# Tuning an antibody against a Lactobacillus PTS EIIA domain

The target is a PTS EIIA type-4 domain-containing protein from Lactobacillus.

Target sequence: MSQFIIATHSYLADGYKNSINFFNSTITNVHFINAYVDEQKNFAEELKSLLDKFKSEQVIILTDMPGGSVNKEALNLIKDYDCKVVSGINLSLVLELVMNTDNKISDETIKTAVDQARNQIVFINDLLKGDDLDD

Starting antibody Fv, each chain numbered sequentially: VH: EVQLVESGGGLVQPGGSLRLSCAASGFPIYAYYIHWVRQSPGKGLEWVARIRPIEGSIRYADSVKGRFTISADTSKNTAYLQMNSLRAEDTAIYYCSRGSFLLIFYLVYWGQGTLVTVSS VL: DIQMTQSPILLSASVGDRVTITCRASQDVYDLLAWYQQRTNGSPRLLIYSANRLQSGVPSRFSGSRSGTDFTLTISSLQPEDEADYYCQQVFSLPWTFGAGTKVEIK

All structures here are computed, so every effect on binding is a prediction rather than a measurement.

## 1. H:I54W and H:F101R

Predicted affinity falls sharply with these two heavy-chain replacements (H: and L: mark the antibody chains, and unprefixed residues are the target's). In the baseline, our best design so far, H:Ile54 of CDR-H2 rests against Phe22 and Phe23. H:Phe101 of CDR-H3 lies against Phe23, Ser92, Leu95 and Met99, and its backbone hydrogen-bonds to Glu96.

The mutant cannot be placed reliably on the target. Arginine probably suits this greasy patch poorly, though the bulky tryptophan may also interfere.

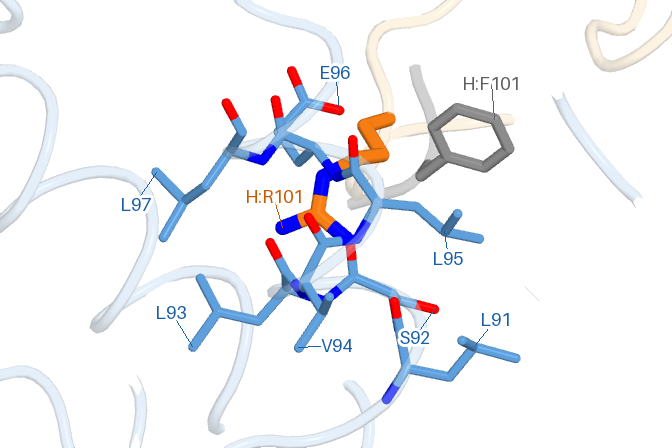
H:F101R laid onto the baseline pose near Ser92, Leu95 and Glu96, with the old side chain gray, the new one orange and target residues blue. Each close-up shows one of several predicted models, with close polar atoms joined by dashes; the discussion ignores those that don't recur across predictions.

## 2. H:S100N and L:S93R

The calculation strongly disfavors this pair. H:Ser100 in CDR-H3 only grazes Glu96, while L:Ser93 in CDR-L3 hydrogen-bonds to Asp131. Arginine might seem a natural partner for that acidic stretch, but no dependable pose emerges, and either replacement could be responsible.

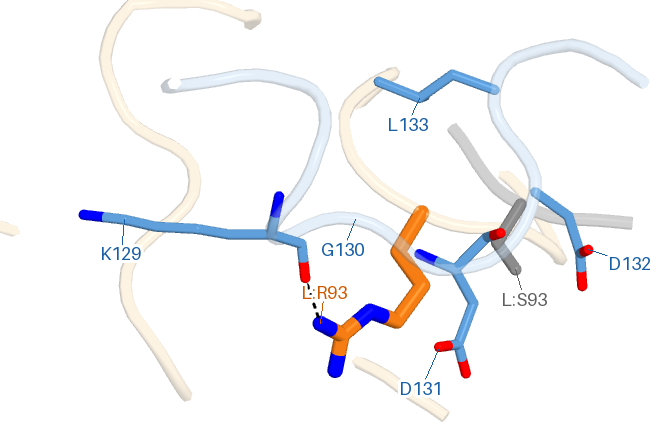
L:S93R beside target residues Lys129 to Leu133.

## 3. H:L103I

This replacement is predicted to be highly damaging. H:Leu103 in CDR-H3 packs against Gln116, and with isoleucine the binding mode becomes uncertain. The two side chains are isomers, so shape is the likely issue: isoleucine branches next to the backbone, where it may disturb the loop.

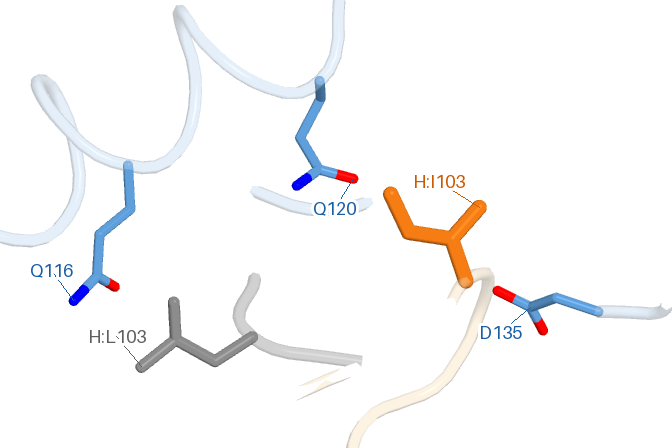
H:L103I overlaid on the baseline pose, with Gln116, Gln120 and Asp135.

## 4. H:R50W and H:L102V

Predicted affinity decreases. H:Arg50 in CDR-H2 forms salt bridges with Asp132 and Asp134. H:Leu102 in CDR-H3 nestles among the helical residues Ser92, Leu93, Glu96, Ala113, Gln116 and Ala117, with a backbone hydrogen bond to Gln120.

The mutant's pose is unreliable. Tryptophan gives up the charge pairing and valine may underfill the pocket, but their effects cannot be separated.

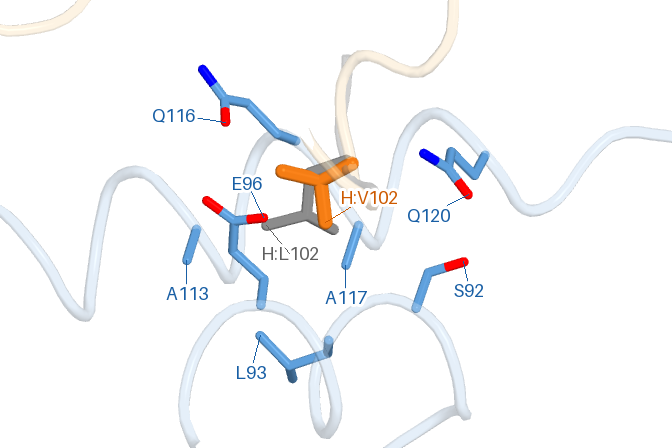
H:L102V among Ser92, Leu93, Glu96, Ala113, Gln116, Ala117 and Gln120.

## 5. H:L102I and L:S93R

Together, these replacements are expected to reduce affinity. H:Ile102 occupies the same pocket as the leucine but lacks the backbone hydrogen bond to Gln120. L:Arg93 merely brushes Asp131, where serine made a hydrogen bond.

Elsewhere, Gln116 trades its hydrogen bond with L:Tyr49 for one with L:Gln55, and L:Leu94 leaves Asp132. Keeping the pocket occupied is apparently not enough to offset these shifts.

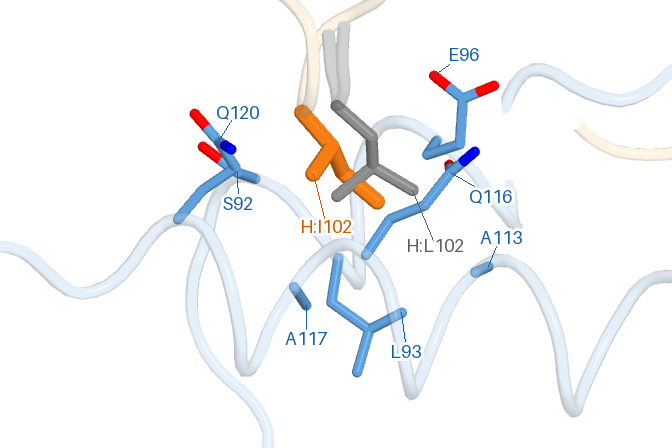
H:L102I surrounded by Ser92, Leu93, Glu96, Ala113, Gln116, Ala117 and Gln120.

## 6. L:R53I and L:S93D

A large drop in predicted affinity follows, and the pose is left unresolved. Isoleucine cannot maintain the salt bridge from L:Arg53, in CDR-L2, to Asp115. Aspartate at L:93 puts a negative charge where serine bonded to Asp131. Both changes plausibly work against an acidic surface.

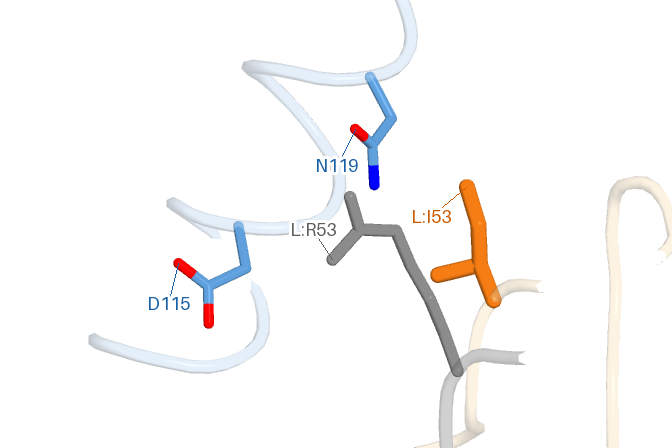
L:R53I next to Asp115 and Asn119.

## 7. H:I54V and L:L32Y

Predicted affinity increases, and this mutant becomes the baseline. The smaller H:Val54 still packs against Phe22 and Phe23. In CDR-L1, L:Leu32 had no consistent partner, whereas L:Tyr32 reaches Leu127.

Laying a ring against that hydrophobic side chain is a plausible source of the gain, although neither replacement is tested alone. L:Leu94 also loses its contact with Asp132.

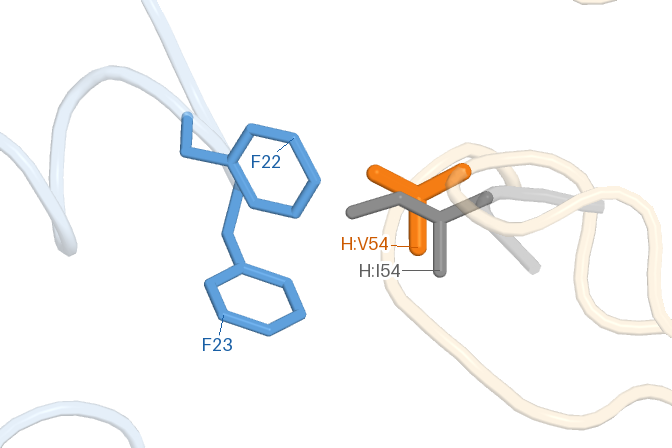
H:I54V against Phe22 and Phe23.

## 8. H:Y32V and L:L94Y

This combination is expected to reduce affinity greatly. H:Tyr32 in CDR-H1 has just a glancing contact with Met99, and L:Leu94 in CDR-L3 now lies against Asp134. The mutant has no trustworthy pose, and these modest contacts do not explain so large a loss.

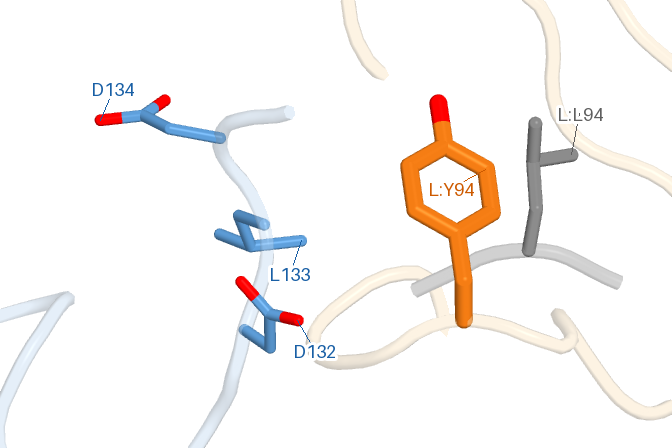
L:L94Y near Asp132, Leu133 and Asp134.

## 9. H:F101A

Predicted affinity falls steeply. In the baseline, H:Phe101 covers Phe23, Ser92, Leu95, Glu96 and Met99, and its backbone hydrogen-bonds to Ser92 and Glu96.

Alanine could in principle keep those backbone bonds, yet the complex no longer models convincingly. Since nothing else is replaced, the ring itself appears to be an anchor, which also fits the arginine result in mutant 1.

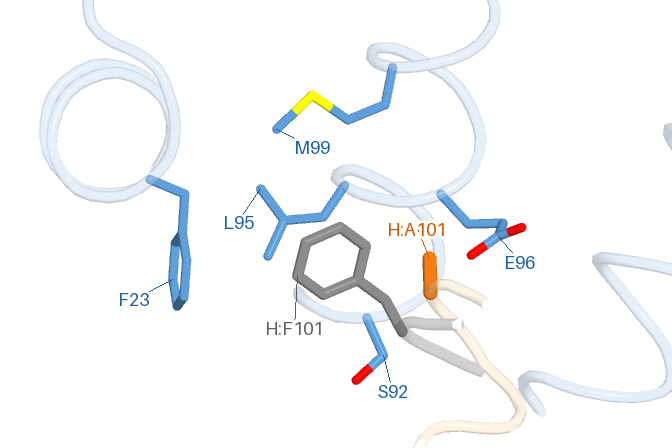
H:F101A superimposed on the baseline pose, with Phe23, Ser92, Leu95, Glu96 and Met99.

## 10. H:Y32W and H:S100K

The pair is heavily disfavored by the calculation. H:Tyr32 and H:Ser100 sit at the fringes of Met99 and Glu96, respectively. Larger side chains could conceivably reach them better, with lysine offering a complementary charge, but no credible pose results. Crowding beside H:Phe101 is one possible cause.

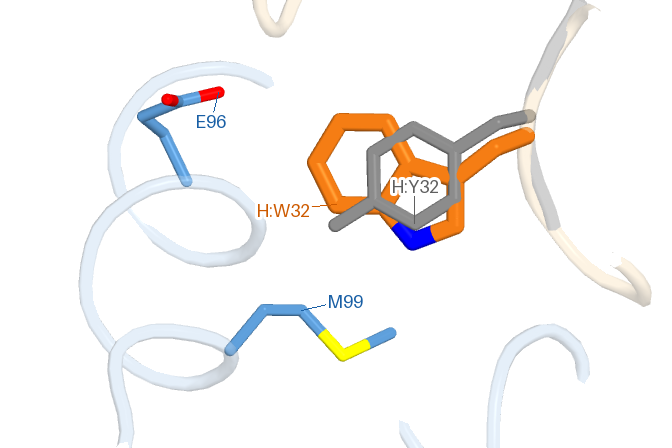
H:Y32W placed on the baseline pose near Glu96 and Met99.

## 11. H:L102H and H:L103M

Predicted affinity decreases markedly, leaving the binding mode uncertain. Histidine brings a flat, polar ring to the pocket by Leu93, Ala113 and Ala117, while flexible methionine replaces the leucine against Gln116. With mutants 3 to 5, this suggests that leucine's shape suits this stretch of CDR-H3.

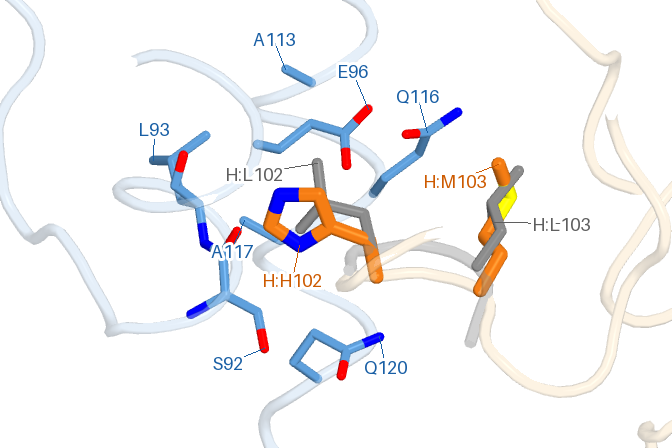
H:L102H and H:L103M laid onto the baseline pose, with Leu93, Ala113, Gln116, Ala117 and Gln120 among the residues drawn.

## 12. H:P28D and L:L94F

These replacements are predicted to be damaging. H:Pro28 in CDR-H1 lightly touches Asn24, whereas aspartate finds no steady partner. L:Phe94 gives up leucine's packing on Asp134 and only skims Asp132. As with tyrosine in mutant 8, a ring may fit poorly here, though both mutants carry a second replacement.

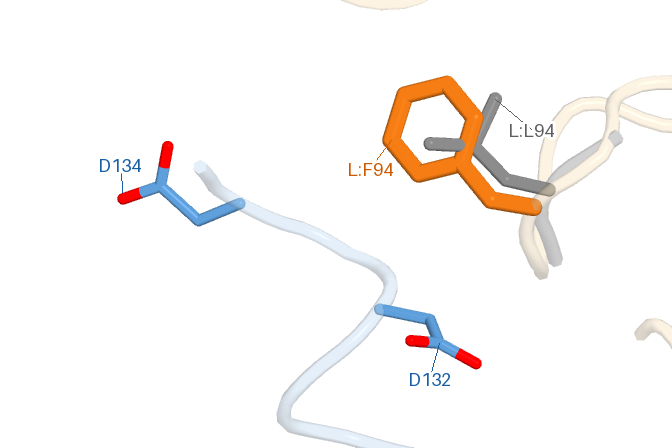
L:L94F beside Asp132 and Asp134.

## 13. H:S100D and H:F105M

Predicted affinity drops substantially, and no clear pose is found. Aspartate at H:100 would sit near Glu96, inviting repulsion. Methionine removes the ring of H:Phe105 in CDR-H3, which makes only slight contact with Asp135 but might support the loop.

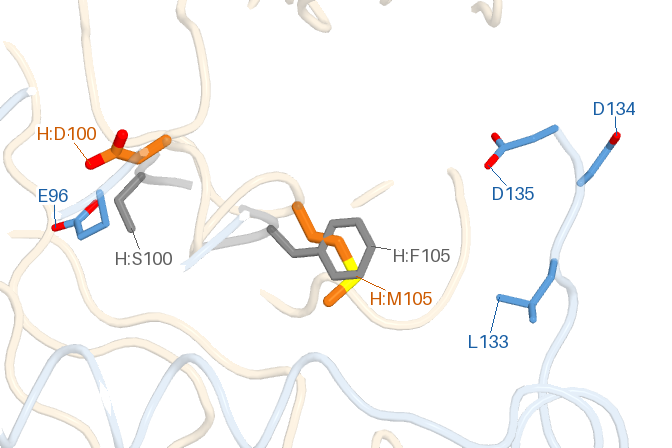
H:S100D and H:F105M with Glu96, Leu133, Asp134 and Asp135.

## 14. L:R53K and L:S93I

This pair is predicted to be tolerated, with essentially no change, so the baseline stays. L:Arg53 has a salt bridge to Asp115 and a hydrogen bond to Asn119, while lysine hardly reaches either. L:Ser93 has no stable contact in this baseline, but isoleucine packs against Asp132. The loss and gain may cancel, or both may be minor.

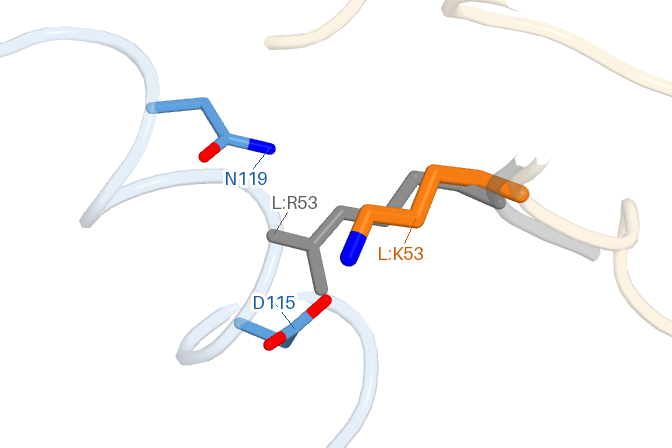
L:R53K near Asp115 and Asn119.

## 15. H:Y30R and L:F92L

The calculation favors this mutant, and both replacements are carried forward. H:Tyr30 in CDR-H1 only brushed Phe22 and Phe23, whereas arginine hydrogen-bonds to the Phe22 backbone. In CDR-L3, L:Phe92 lay against Leu127 and Gly130, and leucine meets Leu133 instead.

H:Phe105 now packs against Leu133 too, and L:Leu94 regains Asp132. Either the new hydrogen bond or this small hydrophobic cluster could account for the gain.

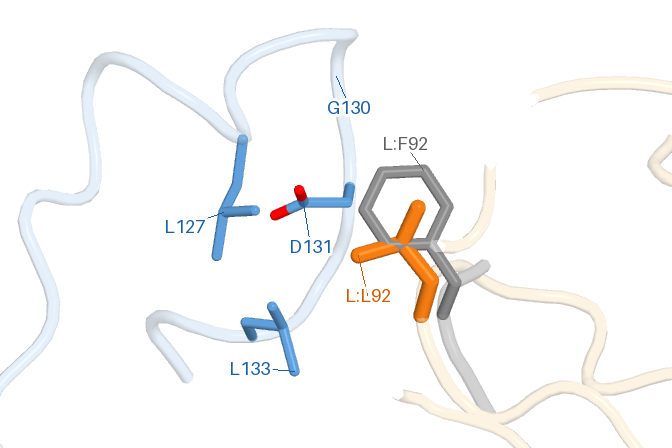
L:F92L with Leu127, Gly130, Asp131 and Leu133.

## 16. H:S100T

Predicted affinity rises, and threonine is kept. Like serine, it makes only marginal contact with Glu96, but nearby H:Leu102 gains packing against Gln120. The extra methyl group may help by settling the loop. Asparagine, lysine and aspartate were all in disfavored pairs, consistent with a preference for a small hydroxyl-bearing residue.

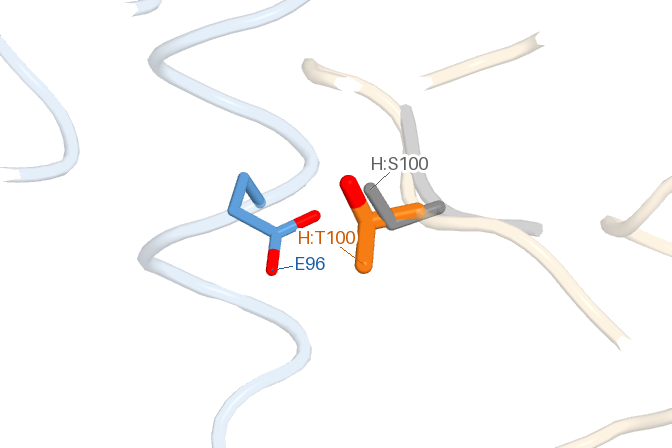
H:S100T next to Glu96.

## What this target wants from a binder

The best design is mutant 16, carrying H:Y30R, H:I54V, H:S100T, L:L32Y and L:F92L. Its interface is modeled with confidence, and its predicted affinity is far above the starting antibody's.

Final sequence: VH: EVQLVESGGGLVQPGGSLRLSCAASGFPIRAYYIHWVRQSPGKGLEWVARIRPVEGSIRYADSVKGRFTISADTSKNTAYLQMNSLRAEDTAIYYCSRGTFLLIFYLVYWGQGTLVTVSS VL: DIQMTQSPILLSASVGDRVTITCRASQDVYDYLAWYQQRTNGSPRLLIYSANRLQSGVPSRFSGSRSGTDFTLTISSLQPEDEADYYCQQVLSLPWTFGAGTKVEIK

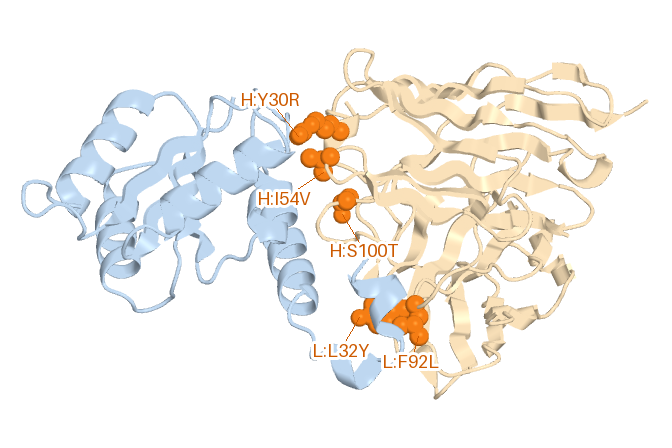
The final complex, with the target pale blue, the binder pale orange and side chains that differ from the start as orange spheres.

The predictions favor a hydrophobic CDR-H3 core: phenylalanine at H:101 against Phe23, Leu95 and Met99, leucine at H:102 between Leu93, Ala113 and Ala117, and leucine at H:103 against Gln116. Threonine is preferred just before them, at H:100.

Around that core, the favored design has a compact aliphatic residue at H:54 against Phe22 and Phe23, and arginine at H:30 bonding to the Phe22 backbone. Tyrosines at L:30 and L:32 cover Leu127, while L:Leu92 and H:Phe105 meet Leu133. Polar contacts complete it, including L:Arg53 with Asp115, H:Arg59 with Asp132 and L:Tyr49 with Gln116.

The calculations argue most directly against removing the H:101 ring or putting isoleucine at H:103. More tentatively, since the evidence comes from paired replacements, they disfavor replacing H:Leu102 or H:Tyr32, charged or larger polar residues at H:100, charges at L:93 and rings at L:94.